# Fitting a nanobody to an acidic face of NoeI

The target is the 2-O-methyltransferase NoeI from Ferrimicrobium acidiphilum. The site in question mixes acidic side chains with exposed nonpolar ones, spread over strands, loops and a short helical stretch. A binder has to cover the nonpolar surface without stripping water from the nearby carboxylates and leaving them unpaired.

Target sequence: MLLGLGRGKSFPLSLGEARINIQSVSDLGTLQSCIIDINEELMIPPLLGHTPFLVDVGANIGQWTASVKLFLPDAQVLAVEPDPRSFDRLKSNVSNLSGVECINCAAGSEPGYAPLYRQPLSTMSTLQPSSGDALDDVLEVLIQPLDDLLQEADNIDLLKIDVEGSELDVLRGCKRSLEHSALLLVEISLARGSTNGINFLAELKQLQPKARIIKFGRPLGHRSQPLCQDVLLALN

Starting nanobody (VHH): QVQLQESGGGLVQPGGSLRLSCAASGSTFSKMILGWYRQPPGKQREWVATITSTGKTNYADSVKGRFAISRDNAKNTVYLQMNDLKPEDTAVYYCNAFNRYGESWGQGTQVTVSS

Backbone model:
């Protein structure tokens, strides 16, 4: 089964009521990491009520959304994913889950339409390409501020941002929604020479002066040269 | 689904102006993100302008300063004011409406800029 992954073979995997179509070892590894991070490393379910409203920005093929629904089956989730190929898989993978809505756009600071730079790994896409990266193709995607996608009355119990380098733009487009958010989960860059993580946290602190870090996820990459890390923050 | 109908296209000389209108059906218009796209002859459809439900606007670089998008929620209508038109602006112009429930397209209206 695993030997066929990445060679055009795929298999379905049941996760509660979700049916995730696994097409690569990376898909399976990401799903496992989501389950462990949600339940063990960050311990997210005890921080939330029975029927929380969650926003999954950068939902990819739905591994995080399906994993959180495993532990919180009555959660309402808005999943946002710009890449049409990942979006089609997202919709299919979460189609059996109640309370999940999916939006095919990128979240950003301004409305627009911009190139999305896709990498050879099928689940990694970015609006912020690195010099020297191998790219599979480039396609145009719709960009919308989260504040224009969400209702003014929506209280967000957890906002998750994992958009491969565009986190600051997402933040700038959700200032109103952030005022109504209890928790923020963001993946920050730890890469040598990058200031993206510290810049995000600095701007977040200006917008939400009472914001405080309550947990760190596992650093990813080499232990002496980590590349990124999830940060869970309380915003009130 | 929302139904969209464009109007206001036509033949205009370089340097001229046109205003496109797009009428929408449905009570959710005020919550929709509205846009204009165009398809030049023999080319792919390309984005022109967007106006969000809160009134924020943005434009493709090729039309900035010449085109203005606006909306009238009372009339369920989005507009594209096109000034200083150039032959490169010749295209079929499409109205688009988007929200978290879906996306709708109009049938298009032809704009031709020619002497």
């Amino acid at each position: 089964m695993l030997l066929g992954l990445g060679r055009g073979k795929s298999f379905p995997l049941s996760l509660g009521e979700a049916r995730i179509n696994i097409q690569s070892v990376s898909d399976l590894g990401t799903l496992q990491s989501c389950i462990i991070d949600i339940n063990e490393e960050l311990m997210i379910p005890p921080l939330l009520g029975h029927t929380p409203f969650l926003v999954d920005v950068g939902a990819n093929i739905g591994q995080w959304t399906a994993s959180v629904k495993l532990f919180l089956p009555d959660a309402q989730v808005l999943a946002v994913e710009p890449d049409p190929r990942s979006f089609d898989r997202l919709k299919s993978n979460v189609s059996n889950l109640s309370g999940v809505e999916c939006i095919n756009c990128a979240a950003g600071s301004e409305p627009g339409y911009a190139p999305l730079y896709r990498q050879p790994l099928s689940t990694m896409s970015t609006l912020q390409p690195s010099s020297g990266d191998a790219l599979d193709d480039v396609l145009e995607v719709l960009i919308q501020p989260l504040d224009d996608l969400l209702q003014e009355a929506d209280n967000i119990d957890l906002l998750k941002i994992d958009v491969e380098g565009s986190e600051l733009d997402v933040l700038r487009g959700c200032k109103r929604s952030l005022e109504h958010s209890a928790l923020l989960l963001v993946e920050i860059s730890l890469a040598r020479g990058s200031t993206n993580g510290i810049n995000f946290l600095a701007e977040l602190k200006q917008l939400q002066p009472k914001a405080r870090i309550i947990k760190f996820g596992r650093p990813l990459g080499h232990r002496s040269q980590p590349l990124c890390q999830d940060v869970l923050l309380a915003l009130n | 689904q929302v139904q969209l109908q464009e109007s206001g296209g036509g033949l205009v000389q370089p340097g001229g102006s046109l205003r496109l209108s797009c009428a929408a059906s449905g009570s959710t218009f005020s919550k929709m993100i509205l846009g204009w796209y165009r398809q030049p002859p023999g080319k792919q459809r390309e984005w022109v302008a967007t106006i969000t439900s809160t009134g924020k606007t943005n434009y493709a670089d090729s039309v900035k300063g010449r085109f203005a998008i606006s909306r009238d929620n009372a009339k369920n209508t989005v507009y594209l004011q096109m000034n200083d038109l150039k032959p490169e602006d010749t295209a079929v112009y499409y109205c688009n409406a988007f929200n978290r429930y879906g996306e709708s397209w109009g049938q298009g209206t032809q704009v031709t800029v020619s002497s």

However plausible they seem, all the structures and binding effects described here are computed, not measured. Residues are numbered sequentially along each chain, without an antibody numbering scheme.

In the starting model, the binder's CDR2 lies against target P111 and hydrogen bonds to target D148, while framework residues Y37 and W47 meet target Y113. From CDR3, F98 rests on target I103, C105 and L142. Each mutant is compared with the parent sequence, meaning the best design up to that point.

## 1. I33D

With I33D in CDR1, the nanobody ranks lower than the starting design. Isoleucine packs against target Q144, whereas the aspartate mutant cannot be placed on the target with confidence. Trading a branched hydrocarbon for a short, charged group probably removes useful packing, so I33 stays.

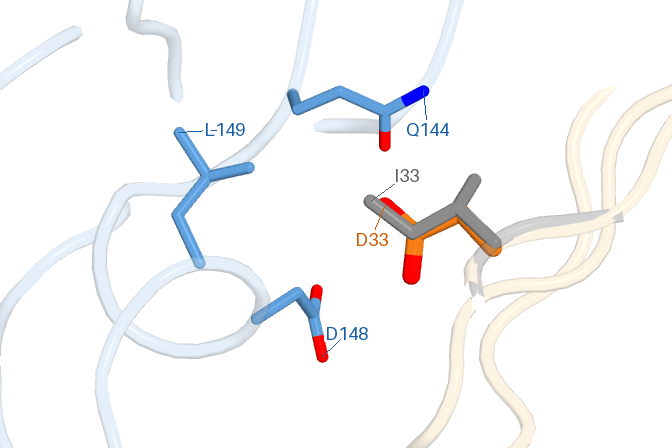
Binder mutation I33D laid onto the parent pose near target Q144, D148 and L149, with the old side chain gray, the new one orange and target residues blue. In every panel, a dashed line is a polar contact in that particular model; the text goes by what most predictions agree on, which may be fewer bonds.

## 2. R100S/Y101L

The CDR3 double mutant R100S/Y101L is expected to be a weaker binder. In the parent, R100 forms a salt bridge with target E101 and leans on target I103, while binder Y101 only grazes that glutamate. No reliable binding geometry emerges for the mutant. Losing the charge pair is a plausible cause, but the two mutations cannot be judged separately, and neither is kept.

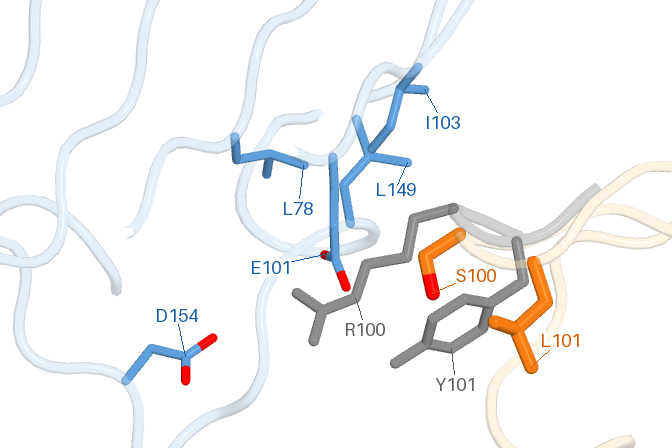
R100S/Y101L laid onto the parent pose, with target L78, E101, I103, L149 and D154.

## 3. Y101F

Y101F, which removes a hydroxyl from CDR3, ranks higher and becomes the parent sequence. Phenylalanine makes only glancing contact with target E101, as tyrosine does, so the local contacts do not explain the gain.

The differences lie elsewhere. Binder I33 now packs against target D148, binder S53 hydrogen bonds to the same aspartate, and binder F98 gains target Q144 while losing C105. The mutation may act indirectly, by changing how the loops settle.

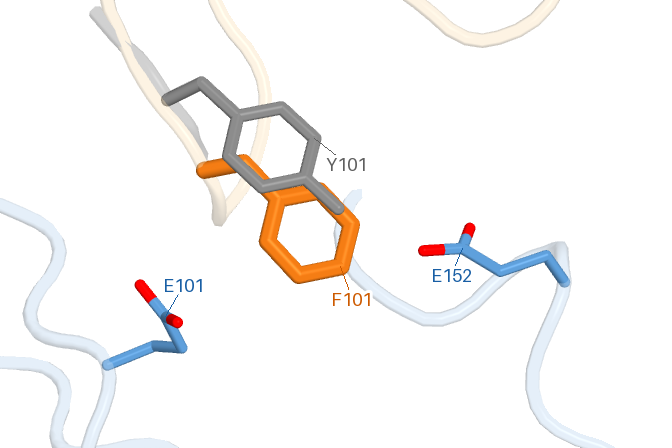
Binder mutation Y101F beside target E101 and E152.

## 4. R100Y

Placing a tyrosine in CDR3 through R100Y gives a mutant that ranks far lower. In this parent's model the arginine lies against target L78, and with tyrosine the docking becomes uncertain. A rigid, neutral ring seems a poor substitute for a flexible cation on this acidic surface. R100 is retained.

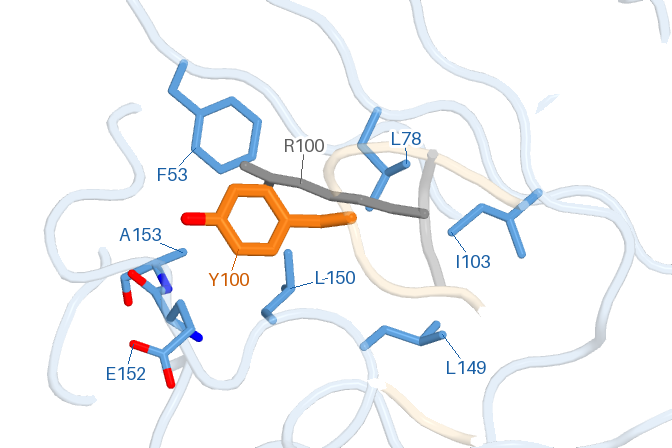
R100Y among target residues including L78, I103, L149 and E152.

## 5. S53D

S53D in CDR2 is expected to make a much weaker binder and is dropped. The parent's serine hydrogen bonds to target D148 through both backbone and side chain, but the mutant has no dependable pose. The position probably suits a small hydroxyl that can donate a hydrogen bond. Aspartate's side chain cannot donate one, and it brings negative charge toward another carboxylate.

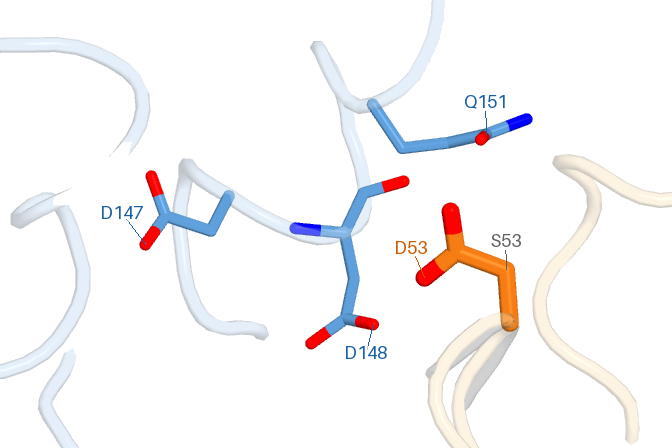
S53D laid onto the parent pose near target D147, D148 and Q151.

## 6. N58R

The CDR2 mutation N58R ranks higher and is carried forward. Asparagine packs against target P111 and hydrogen bonds to its backbone. Arginine gives up that bond but still covers the proline, extends across target P145 and D148, and forms a salt bridge with D148. Its long aliphatic stem and charged tip appear well matched to prolines lying beside an acid.

The whole nanobody also shifts. Framework Y37 gains contact with target G112 and L142, and framework R45 reaches target Y113. In exchange, binder I33, W47 and T52 lose their packing against target Q144, Y113 and P111, respectively.

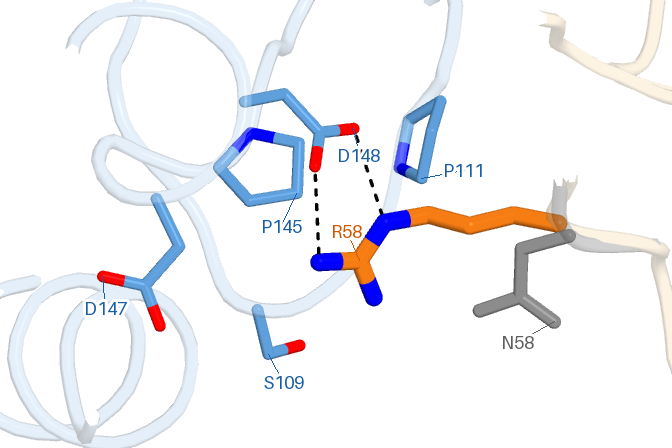
N58R with the old binder laid onto the new pose, showing target S109, P111, P145, D147 and D148.

## 7. T54Y/K56Y

Two tyrosines in CDR2, T54Y/K56Y, send the design far lower in the ranking. In the shifted parent, T54 hydrogen bonds to target Q151 and K56 forms a salt bridge with target D148. The mutant finds no convincing placement. Lost charge, added bulk or both could be responsible, and the parent sequence stands.

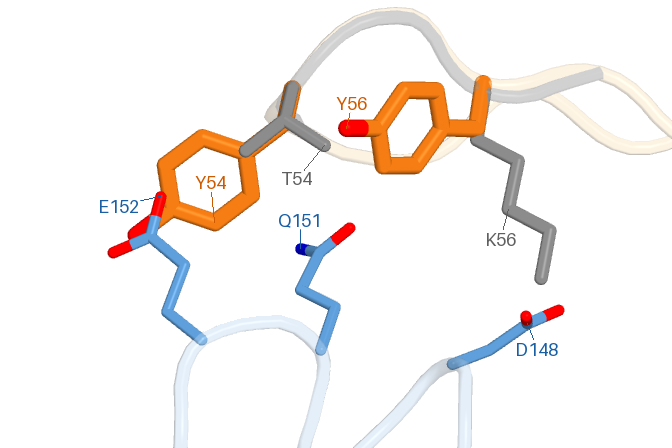
T54Y/K56Y laid onto the parent pose near target D148, Q151 and E152.

## 8. S53N/R100L

A much weaker binder is expected from S53N/R100L, which alters CDR2 and CDR3 together. Binder S53 now hydrogen bonds to target Q151, and R100 lies against target E101 in a salt bridge. Leucine cannot pair with that charge, and asparagine changes the reach of the hydrogen bonding group. The mutant's pose is unresolved and either mutation could be at fault, so both are discarded.

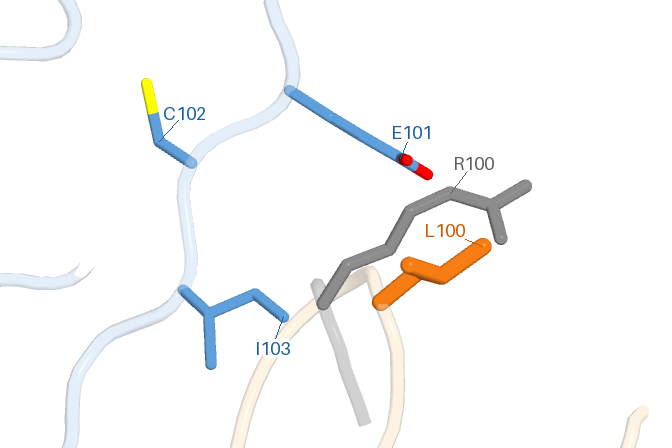
R100L laid onto the parent pose beside target E101, C102 and I103.

## 9. N99S/E103N

The CDR3 pair N99S/E103N ranks far higher, and both mutations enter the parent sequence. Neither asparagine nor serine at binder position 99 touches the target consistently. At binder position 103, asparagine packs against target L142 just as glutamate does. Elsewhere, binder I33 regains target Q144.

These small contact changes do not explain so large a gain. Removing a negative charge may ease the approach to an acidic face, and serine may favor a useful loop shape, but neither mutation is tested alone.

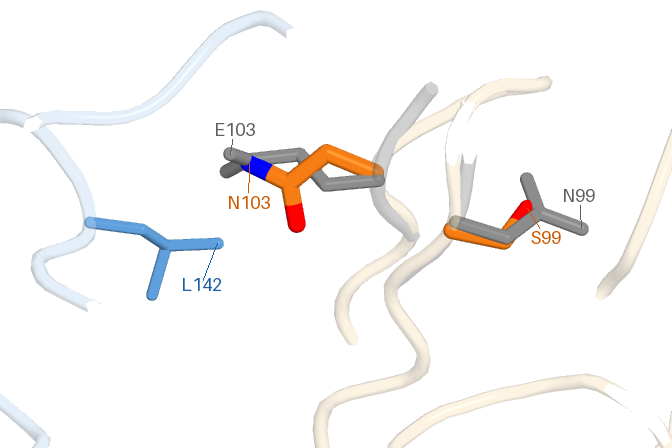
Binder mutations N99S and E103N with target L142.

## 10. R58L/F98L

R58L/F98L, with a leucine each in CDR2 and CDR3, ranks far lower and is not kept. The parent's R58 covers target P111 and P145 and pairs with D148, while F98 spreads over target I103, N104, C105, L142 and Q144. The mutant cannot be docked reliably. It loses a positive charge and an aromatic ring at once, and this comparison alone cannot say which matters more.

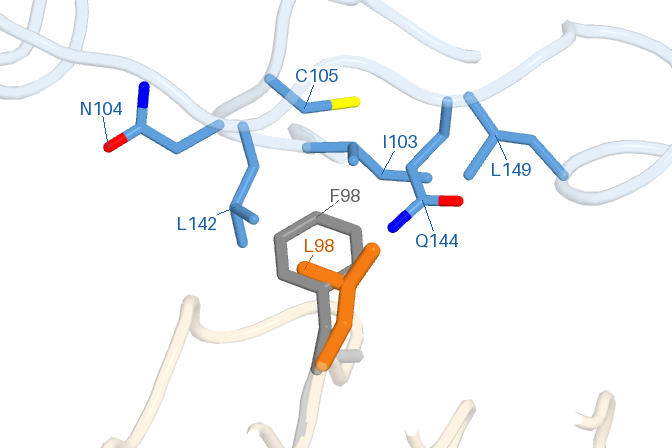
F98L laid onto the parent pose among target I103, N104, C105, L142, Q144 and L149.

## 11. N103R

With N103R in CDR3, the nanobody is expected to be a much weaker binder. Asparagine rests against target L142, and the arginine mutant has no well-defined pose. Positive charge evidently does not help everywhere on an acidic target. Taken with the earlier glutamate, this suggests that a compact, neutral side chain suits the spot beside that leucine. Binder N103 stays.

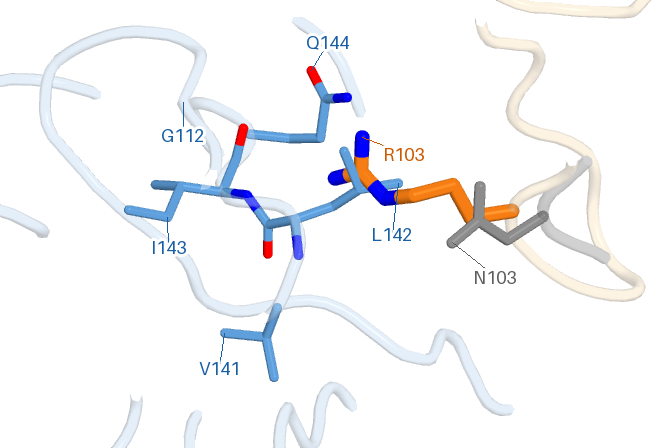
N103R laid onto the parent pose near target G112, V141, L142, I143 and Q144.

## 12. S53L

The CDR2 mutant S53L ranks far below the parent sequence and is set aside. Leucine's side chain cannot reproduce the serine's hydrogen bond to target Q151, and no trustworthy complex is predicted. Since acidic and nonpolar replacements both fare poorly, small size and a hydroxyl are probably what count here.

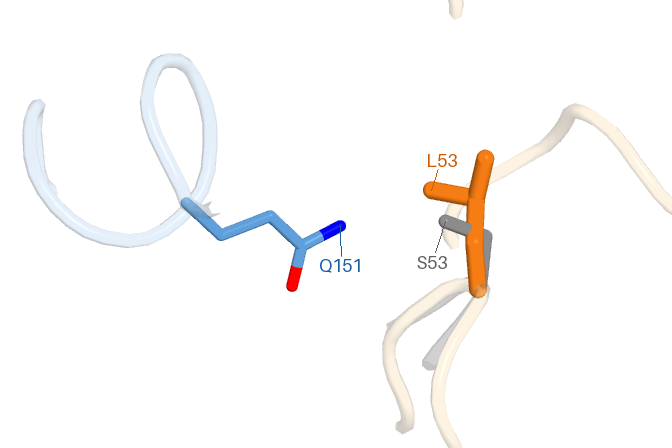
S53L laid onto the parent pose beside target Q151.

## 13. I33S

I33S in CDR1 is expected to give a much weaker binder. Isoleucine packs against target Q144 and D148, whereas serine keeps no persistent contact. As with aspartate at this position, the likely cost is lost nonpolar bulk, because even polar target residues offer carbon atoms to pack against. I33 is kept.

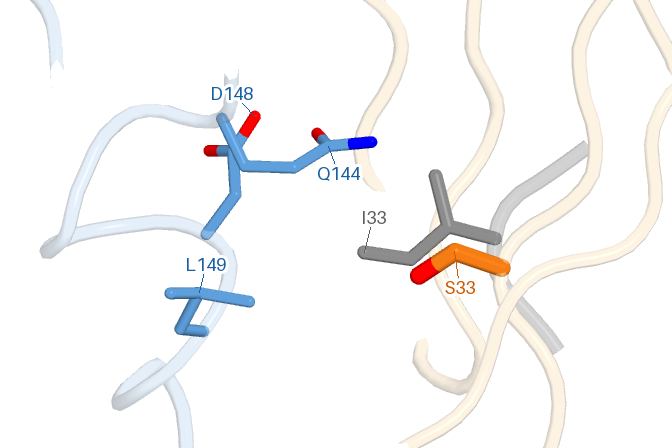
Binder mutation I33S with target Q144, D148 and L149.

## 14. F98Y

Adding a hydroxyl in CDR3 through F98Y makes the design rank far lower. The parent's phenyl ring sits among target I103, N104, C105, L142 and Q144, but the tyrosine mutant has no secure placement. The hydroxyl may lack room, or may be buried without a hydrogen bond partner. The parent sequence is unchanged.

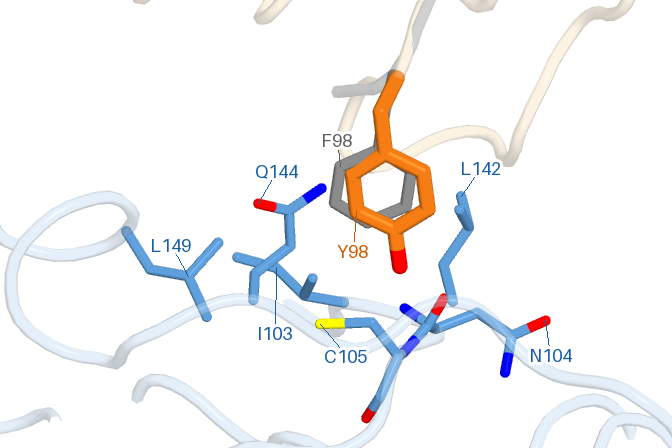
F98Y laid onto the parent pose among target residues including I103, C105, L142 and Q144.

## 15. F98W

F98W, at the same CDR3 position, is expected to be a far weaker binder and is rejected. Phenylalanine's seat between target I103 and L142 gives way to an uncertain pose. Tryptophan, like tyrosine, is larger and carries a polar group, which suggests that this patch has little tolerance for extra size or polarity.

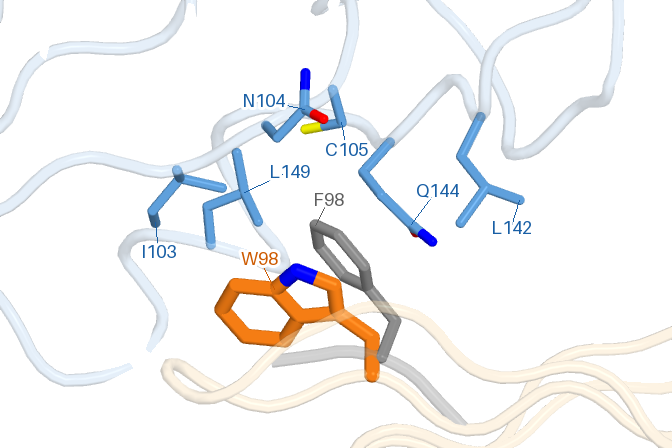
F98W laid onto the parent pose, with target I103, N104, C105, L142, Q144 and L149.

## 16. T54A/F98L

T54A/F98L, spanning CDR2 and CDR3, ranks about level with the parent sequence and does not replace it. Alanine loses the threonine's hydrogen bond to target Q151 and only brushes that residue. Leucine keeps the phenylalanine's contacts with target I103, C105, L142 and Q144, losing N104. Binder I33 trades target Q144 for L149, and binder W47 loses target E110.

Unless the two mutations offset each other, neither the T54 hydroxyl nor the F98 ring is essential. This points to R58L as the likelier cause of the drop in mutant 10, although R58L is never tested alone.

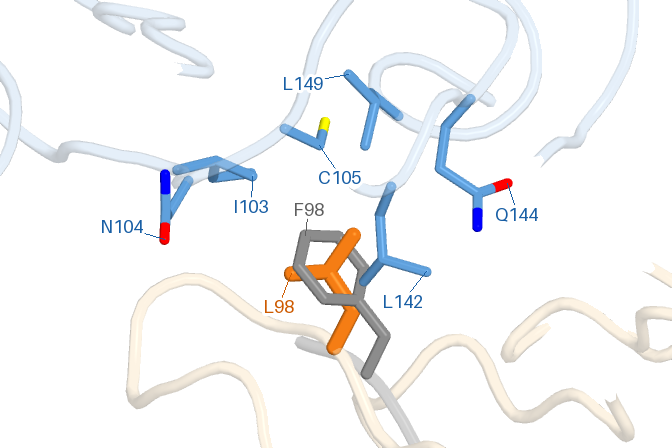
Binder mutation F98L with target I103, N104, C105, L142, Q144 and L149.

## The resulting design

The best design is mutant 9, which carries N58R/N99S/Y101F/E103N. It ranks far higher than the starting nanobody, and its interface is predicted with confidence.

Final sequence: QVQLQESGGGLVQPGGSLRLSCAASGSTFSKMILGWYRQPPGKQREWVATITSTGKTRYADSVKGRFAISRDNAKNTVYLQMNDLKPEDTAVYYCNAFSRFGNSWGQGTQVTVSS

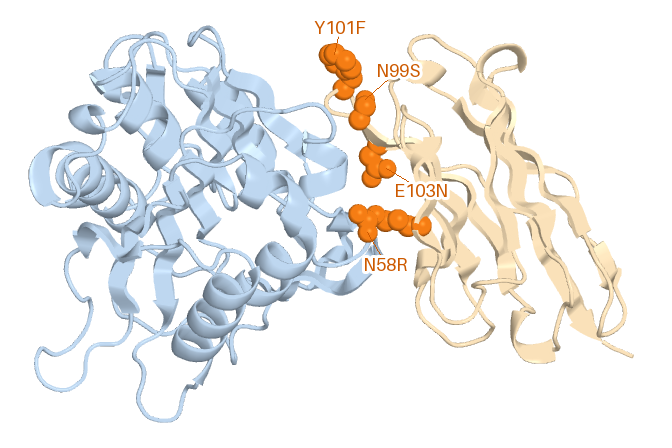
The whole final complex, with the target pale blue, the binder pale orange and the side chains that differ from the start as orange spheres.

## What this target wants from a binder

The predictions favor positive charge where it can reach a particular acid: binder K56 and R58 at target D148, and binder R100 at target E101. They also favor small polar CDR2 residues facing target Q151, especially S53, while T54 appears more forgiving.

For packing, they favor a branched nonpolar side chain at binder position 33 and a moderately sized hydrophobe at 98, either phenylalanine or possibly leucine. Framework Y37, R45, W47 and W105 extend the interface over the target's E110 to Y113 stretch and L142, though no mutant tests them. In CDR3, phenylalanine is preferred to tyrosine at 101, and S99 and N103 are favored as a pair.

The binder changes that the predictions disfavor are short polar residues at 33, larger residues at 53, paired tyrosines at 54 and 56, bigger aromatics at 98, replacement of R100, and arginine at 103.